Reading a nanobody interface on a DUF2283 protein

Our target was a DUF2283 domain-containing protein from a Candidatus Woesearchaeota archaeon. The site lay mostly on its strands, with neighbouring loops and a helical stretch near the N-terminus, and it mixed charged and hydrophobic side chains.

The target sequence: MLNSMAKRISYDMENDILAVHKGFSSDERFKSNIDAGDFVLDISTKERVRGIEVMNASKFFKEFKIGREMLENIENADFNATIKPDSIIVSIVIKSRDLKEEMPVKIAVPLAVC

The starting nanobody, of 121 residues: QVQLVESGGGLVQPGGSLRLSCAASGFTFSLNRMTWVRQAPGKGPEWIATINLISYPYYADSTKGRFTISRDNAKNTLYLQMTSLKPEDTALYYCARGNIGPANLHKIKYRGPGTQVTVSS

Co-folded model of the target and the binder:
Amino acid sequence: MLNSMAKRISYDMENDILAVHKGFSSDERFKSNIDAGDFVLDISTKERVRGIEVMNASKFFKEFKIGREMLENIENADFNATIKPDSIIVSIVIKSRDLKEEMPVKIAVPLAVC
Amino acid sequence: QVQLVESGGGLVQPGGSLRLSCAASGFTFSLNRMTWVRQAPGKGPEWIATINLISYPYYADSTKGRFTISRDNAKNTLYLQMTSLKPEDTALYYCARGNIGPANLHKIKYRGPGTQVTVSS
Repeated sequence: MLNSMAKRISYDMENDILAVHKGFSSDERFKSNIDAGDFVLDISTKERVRGIEVMNASKFFKEFKIGREMLENIENADFNATIKPDSIIVSIVIKSRDLKEEMPVKIAVPLAVC
Repeated sequence: QVQLVESGGGLVQPGGSLRLSCAASGFTFSLNRMTWVRQAPGKGPEWIATINLISYPYYADSTKGRFTISRDNAKNTLYLQMTSLKPEDTALYYCARGNIGPANLHKIKYRGPGTQVTVSS
């Protein structure tokens, strides 16, 4: 039985999707999501970003020297997000046993009409 | 052409269980979030549950703990396992494709015709 409020990290090798969900606190629920091309962000009732899905992940992370093998061997990942009027700034940190140090990645996700 | 077809509804007694299925075709199922919605006679639609691309589920308070959403990407099928059913769960249940949550049910573009669930003594 999966705990839907728990943190979950997954890399789907077949579909090349990296997903990170931070979970919800007991007074916080899923409100909506933002679809921004290869990124989907989950917004809570407290206006916090609680999840991110990155499609075409190996292509996106290649520019940061994070190859498919590193994604397949993820030990941990986390993110922080700042919501601005016209964008969401997401900082993703990936930890893998194949990396000498954690690899920070910062992206700006534009808020576009879906 | 996108198709969503629900099945598994029926008449069941209070306290009973049902498993709904939603067969999907015409799009890449594994790259789409999927949602269950229900609509009782004379009421507006109610968001029930959404499942993301890594099978992380989100649930409405009204059904949390009693309903379980799941997906089988190899079979292009979405599921809703319902337990401890109550008369107020009586509704037409349908699945929907896309980035849909409780705040944007009006944005549903692709849904099935639904399957009727009736909970009665």

Every structure and binding outcome here came from computer prediction, and nothing was measured at the bench. Residues are numbered sequentially along each chain, not by an antibody scheme. Each variant was built on and compared with the best design so far, which I'll call the baseline.

1. Let's begin in CDR2 with I54T. The isoleucine rested against target R8, S10 and A19, with a backbone hydrogen bond to R8. On evaluation, this binder was predicted to bind more strongly than the start. Threonine hydrogen-bonded to target R8 and E53 through both side chain and backbone, and packed against I17 and A19. A small polar branch probably suited this partly charged patch, and I54T entered the baseline.

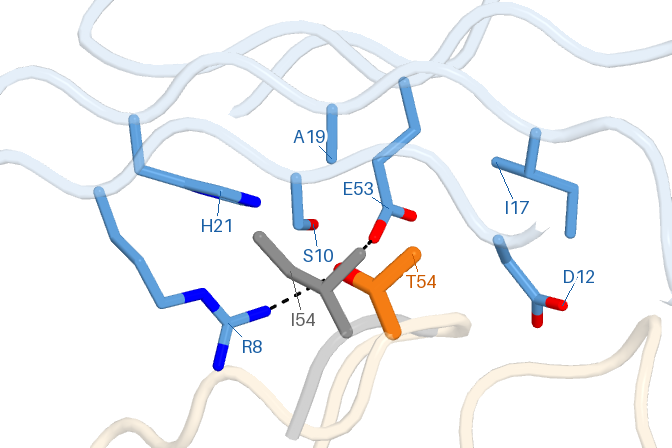
I54T near target R8, S10, I17, A19 and E53, with the old side chain gray, the new one orange and target residues blue. Here and below, any dashes link polar atoms that lie close in one sampled model; only those that persist from model to model count as bonds in the text.

2. In CDR3, P102Y replaced a proline that lay against target F30 and K31. The change was predicted to hurt binding badly. No reliable pose emerged, so there were no new contacts to read. The loop may have needed proline's compact, rigid ring.

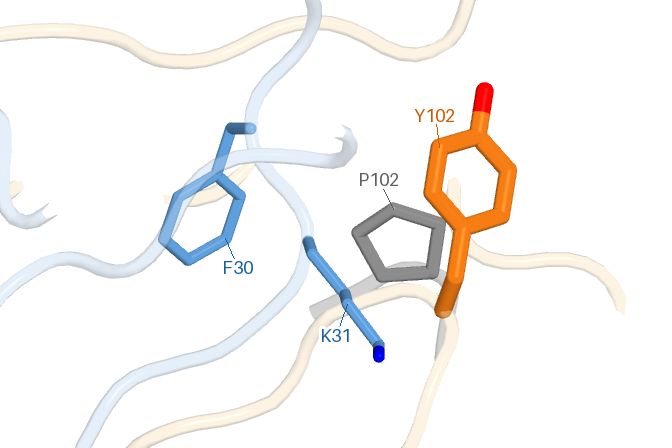
P102Y beside target F30 and K31.

3. Next door, G101E put an acid in place of a glycine that only grazed target F30 and K31. Put simply, this binder was expected to stick far less tightly. It could not be placed on the target with confidence; perhaps the loop relied on glycine's small size or backbone freedom.

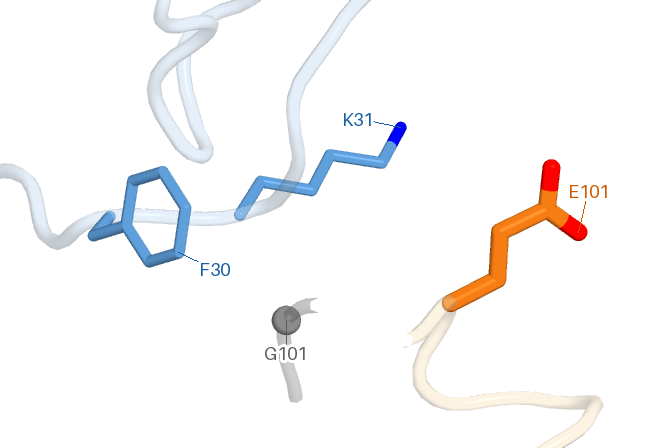
G101E near target F30 and K31, with the variant laid onto the earlier design's pose.

4. Y56F+N99D changed two loops. In CDR2, Y56 touched target M5, R8 and H21 and hydrogen-bonded to the A6 backbone; in CDR3, N99 touched target N33. This variant's modelled binding fell far short of the baseline. F56 kept the packing but lost the hydrogen bond, D99 touched target N33 and bonded to its backbone, and binder T54 lost its bonds to target R8. The missing hydroxyl, the new charge near target D35, or both could have been responsible.

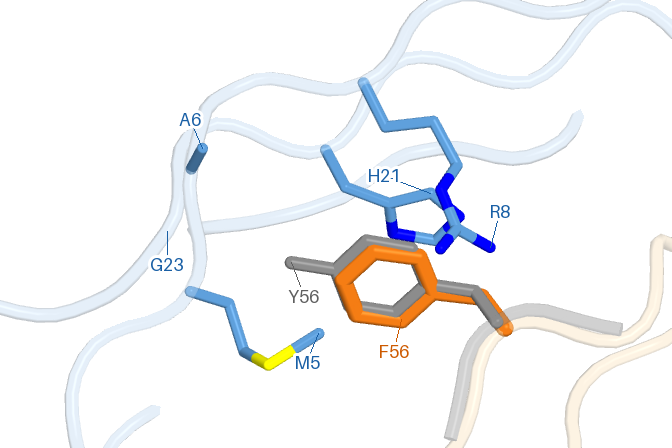
Y56F among target M5, A6, R8 and H21.

5. N52D added a negative charge in CDR2, where the asparagine leaned on target E53. Once evaluated, this binder was predicted to bind more weakly than the baseline. The aspartate formed a salt bridge with target R8, and the pose shifted. CDR3 gained contacts with target N33, but binder R33 lost its salt bridge to target E53, and binder S30 its bond to target N15. Repulsion from E53 may have driven that poor trade.

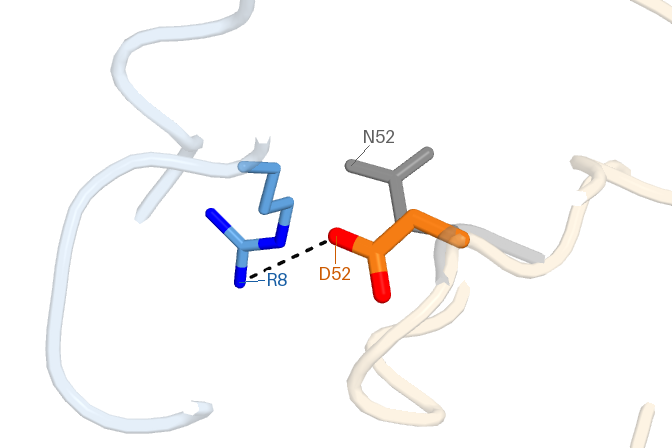
N52D and target R8, with the old binder laid onto the new pose.

6. G101D placed a shorter acid at the CDR3 glycine that brushed target F30 and K31. The change hurt predicted binding. The aspartate found no lasting partner, the pose moved, and the losses included the salt bridge from binder R33 to target D42. Both acids thus fared worse than glycine, though we couldn't separate charge from size or flexibility.

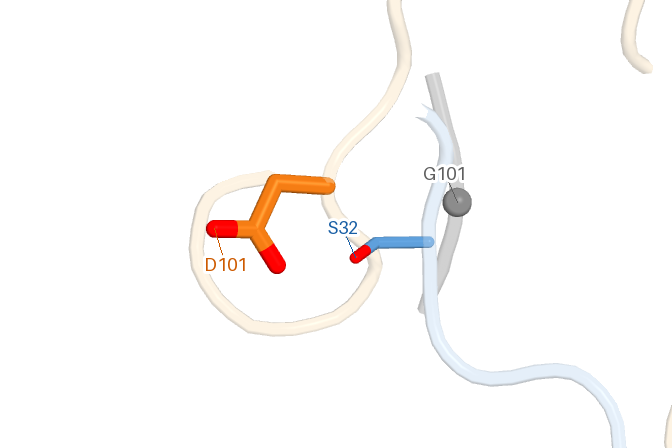
G101D and target S32, with the old binder laid onto the new pose.

7. Further along CDR3, N104I swapped an asparagine in faint contact with target S32 for a branched hydrophobic residue. In short, the binder was predicted to hold on much less tightly. No trustworthy pose was found, and such a light original contact didn't explain so large a loss.

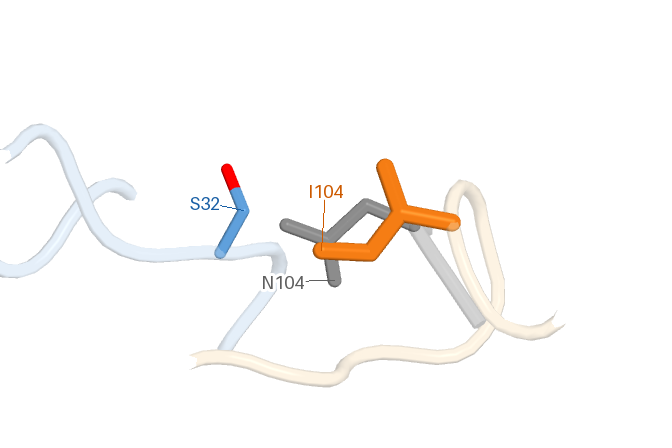
N104I beside target S32, with the variant laid onto the earlier design's pose.

8. Now consider L53R+Y59F, both in CDR2. L53 packed against target I17, E53 and M55, with a backbone hydrogen bond to E53, while Y59 had no regular partner on the target. This variant's computed binding far outperformed the baseline. R53 kept leucine's contacts and added a salt bridge to target E53, while F59 stayed out of steady contact. Binder Y56 and Y58 gained contacts with target H21, though T54 lost its bonds to target R8. Arginine's long stem and charged tip offered a plausible explanation, but neither mutation was tested alone. Both were carried forward.

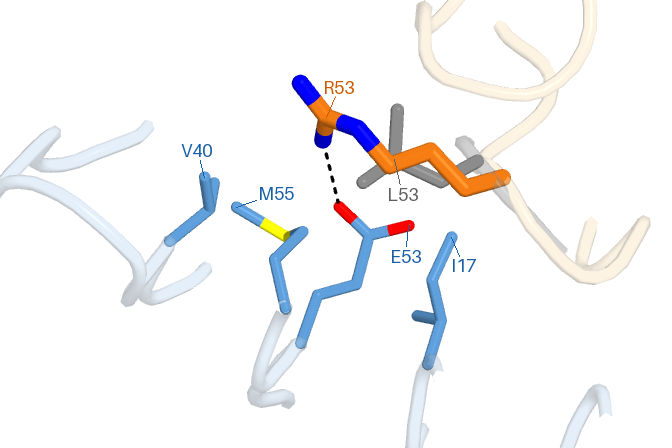
L53R among target I17, V40, E53 and M55.

9. N99Y enlarged a CDR3 asparagine that now hydrogen-bonded to target D35 and, through its backbone, to target N33. The evaluation predicted much weaker binding than the baseline. Tyrosine lay against both residues but made neither bond, and binder A103 lost its backbone pairing with target K31. Extra bulk was apparently a poor substitute for a small, well-placed amide.

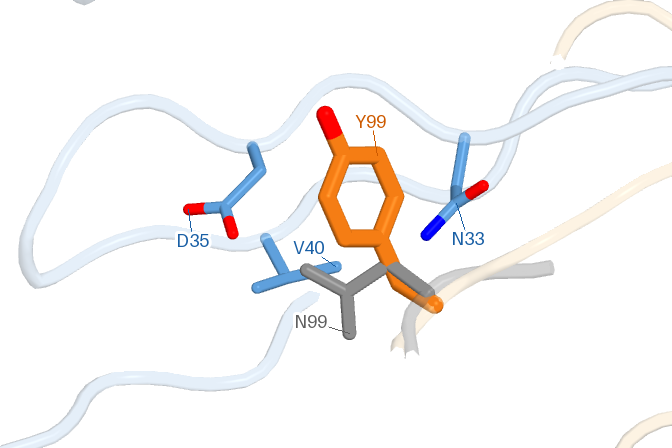
N99Y near target N33, D35 and V40.

10. Y56V removed the CDR2 ring that sat against target A6, R8 and H21 and hydrogen-bonded to H21. The change cost a great deal of modelled binding. Valine touched target M5 and R8 but no longer reached H21. This position probably needed tyrosine's reach, and possibly its hydroxyl too.

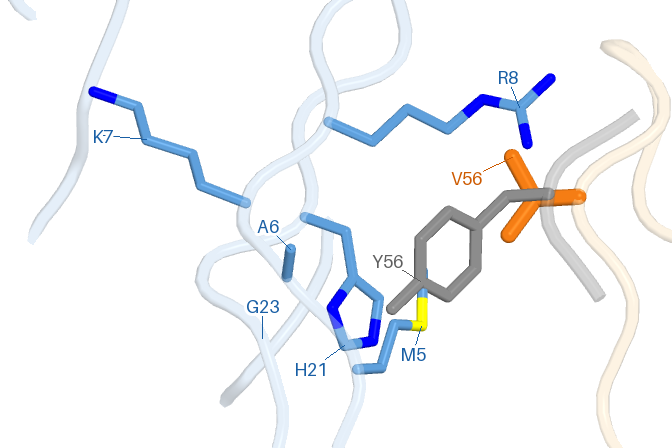
Y56V among target M5, A6, R8 and H21.

11. One residue along, P57V replaced a CDR2 proline resting on target A6. Put simply, the binder was expected to stick about as before. Valine only skimmed A6, and target H21 took hydrogen bonds from binder N52 and Y58 in place of Y56. Those exchanges may have cancelled out, and the baseline kept its proline.

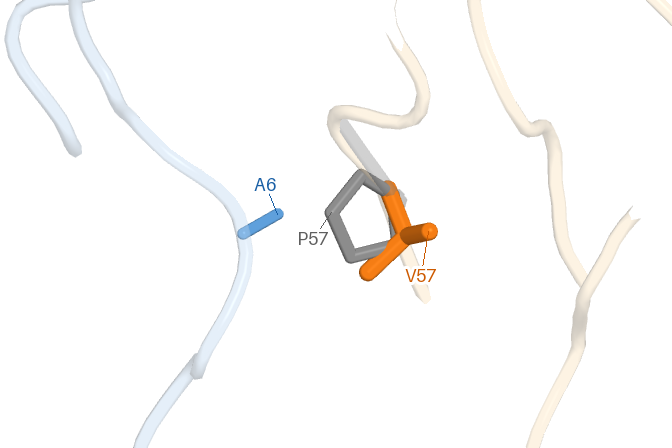
P57V beside target A6.

12. P102W put the largest aromatic side chain where the CDR3 proline met target F30 and K31. The variant's predicted binding greatly underperformed the baseline. Tryptophan touched K31 and hydrogen-bonded to the F30 backbone, but the packing against F30 was gone. As with tyrosine, a large ring seemed unable to reproduce proline's fit.

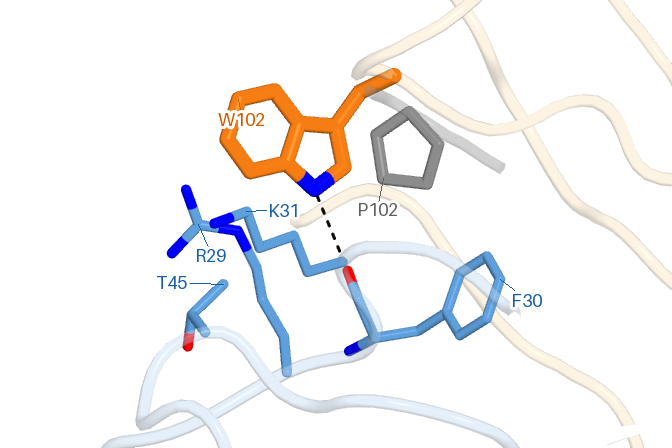
P102W near target R29, F30, K31 and T45.

13. T50F introduced a ring in CDR2, where threonine just reached target F30. When evaluated, this binder was predicted to bind far more weakly than the baseline. Phenylalanine did pack against F30, but binder N99 lost its packing against target D35, and target H21 switched its hydrogen bond from binder Y56 to N52. The ring may have crowded the interface, though these modest shifts didn't fully explain the loss.

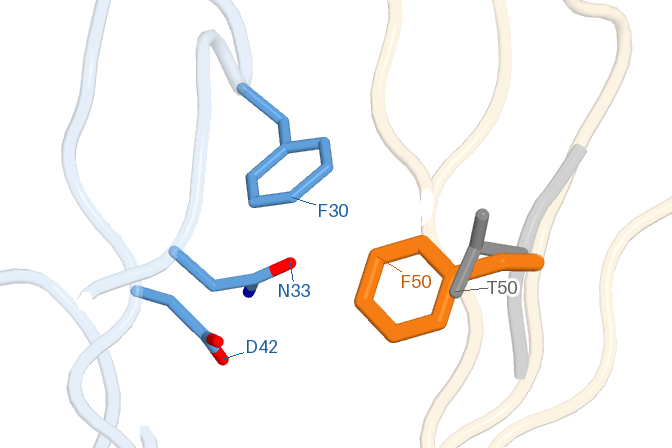
T50F near target F30, N33 and D42.

14. Turning to CDR1, R33L replaced an arginine that formed salt bridges with target D42 and E53. The change severely reduced computed binding. Leucine touched only target N33, both bridges disappeared, and binder N99 lost its hydrogen bond to target D35. New backbone bonds from CDR2 to target R8 didn't compensate, which suggested that the two acids needed a positive partner here.

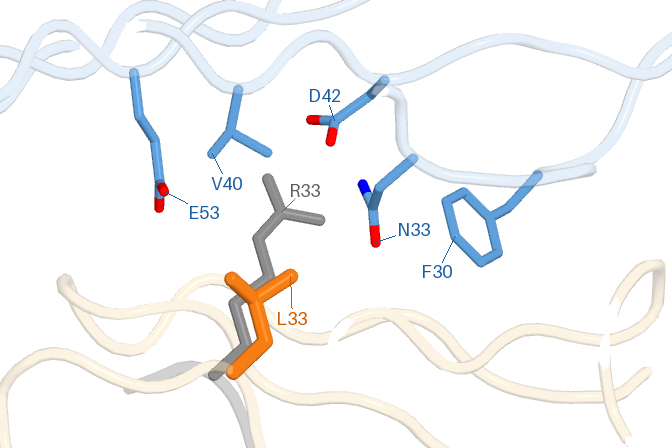
Binder R33L among target N33, V40, D42 and E53.

15. R53Y exchanged the CDR2 arginine that lay along target I17, E53 and M55 and held E53 by a salt bridge and a backbone bond. In plain terms, the binder was predicted to stick far less tightly. There was no dependable pose to inspect. Since uncharged leucine had been accommodated here, tyrosine's broad, rigid shape probably mattered as well as the lost charge.

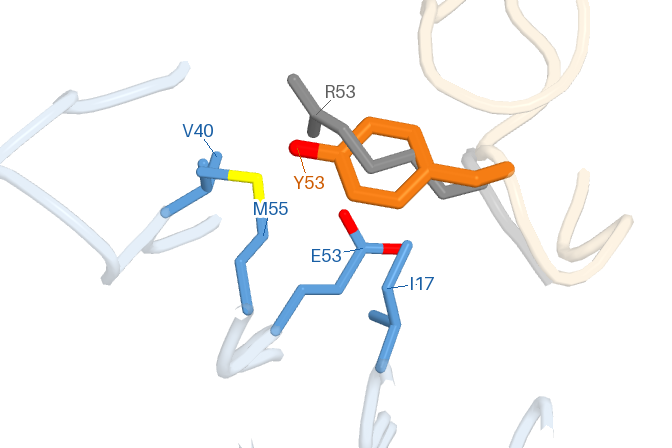
Binder R53Y among target I17, V40, E53 and M55.

16. I100E brought an acid into CDR3, replacing an isoleucine in light contact with target F30 and N33. This variant's modelled binding trailed the baseline. Glutamate made no persistent contact, and binder N99 lost its packing against target D35. An unpaired charge may have unsettled the loop.

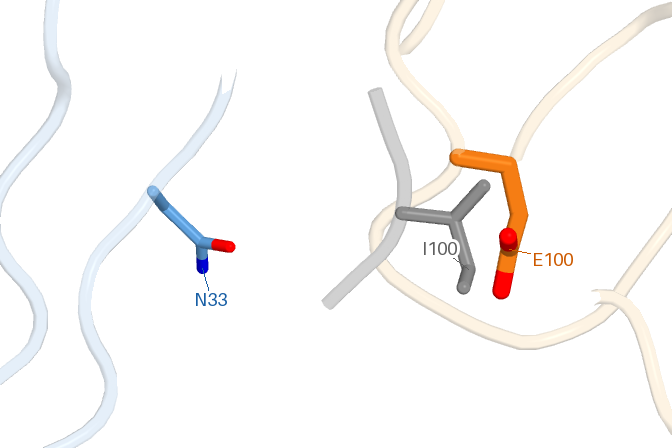
I100E near target N33.

17. N52T put threonine at the CDR2 asparagine that packed against target E53. On evaluation, this binder was predicted to bind more strongly than the baseline. Threonine itself only brushed target H21 and E53. Around it, binder T54 and S55 gained backbone bonds to target R8, and binder Y56 bonded to the target S4 backbone instead of H21. Unlike aspartate, this small neutral residue may have helped the loop settle, and it was kept.

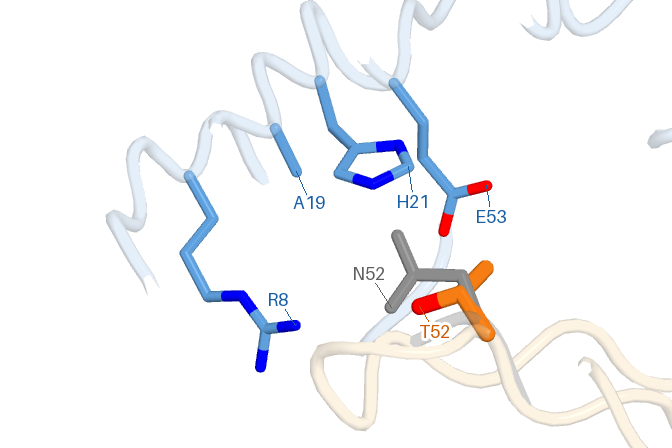
N52T among target R8, A19, H21 and E53.

That brought us to the best design overall, N52T+L53R+I54T+Y59F. It was predicted to bind far more strongly than the start, and its interface was modelled with confidence.

Its sequence: QVQLVESGGGLVQPGGSLRLSCAASGFTFSLNRMTWVRQAPGKGPEWIATITRTSYPYFADSTKGRFTISRDNAKNTLYLQMTSLKPEDTALYYCARGNIGPANLHKIKYRGPGTQVTVSS

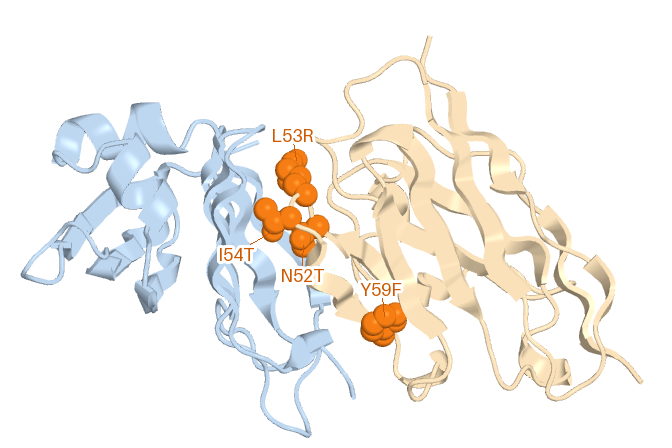
The whole final complex, with the target pale blue, the binder pale orange and the side chains that differ from the start as orange spheres.

So what did this target want from a binder? The predictions favored positive charge facing its acids: binder R33 bridging target D42 and E53, and binder R53 pairing with E53 while lying along I17 and M55, although R53's gain was never separated from Y59F. In CDR2 they favored small, neutral, polar threonines at 52 and 54, with the loop's backbone bonding to target R8, and a tyrosine at 56 long enough to reach target H21. In CDR3 they favored asparagine at 99 for target D35, glycine at 101, and proline at 102 against target F30 and K31.

Other contacts went untested by mutation: binder S30 and L31 with target N15, binder W47 and Y58 with target F30, binder D61 with target R29, and binder A103 with target K31.

As for what to avoid, the predictions went against acids at binder positions 52, 100 and 101, large aromatic rings at 50, 53, 99 and 102, and the aliphatic replacements tried at 33, 56 and 104. They tended to favor mutations that preserved the surrounding fit, and a new salt bridge or packing contact was not enough on its own.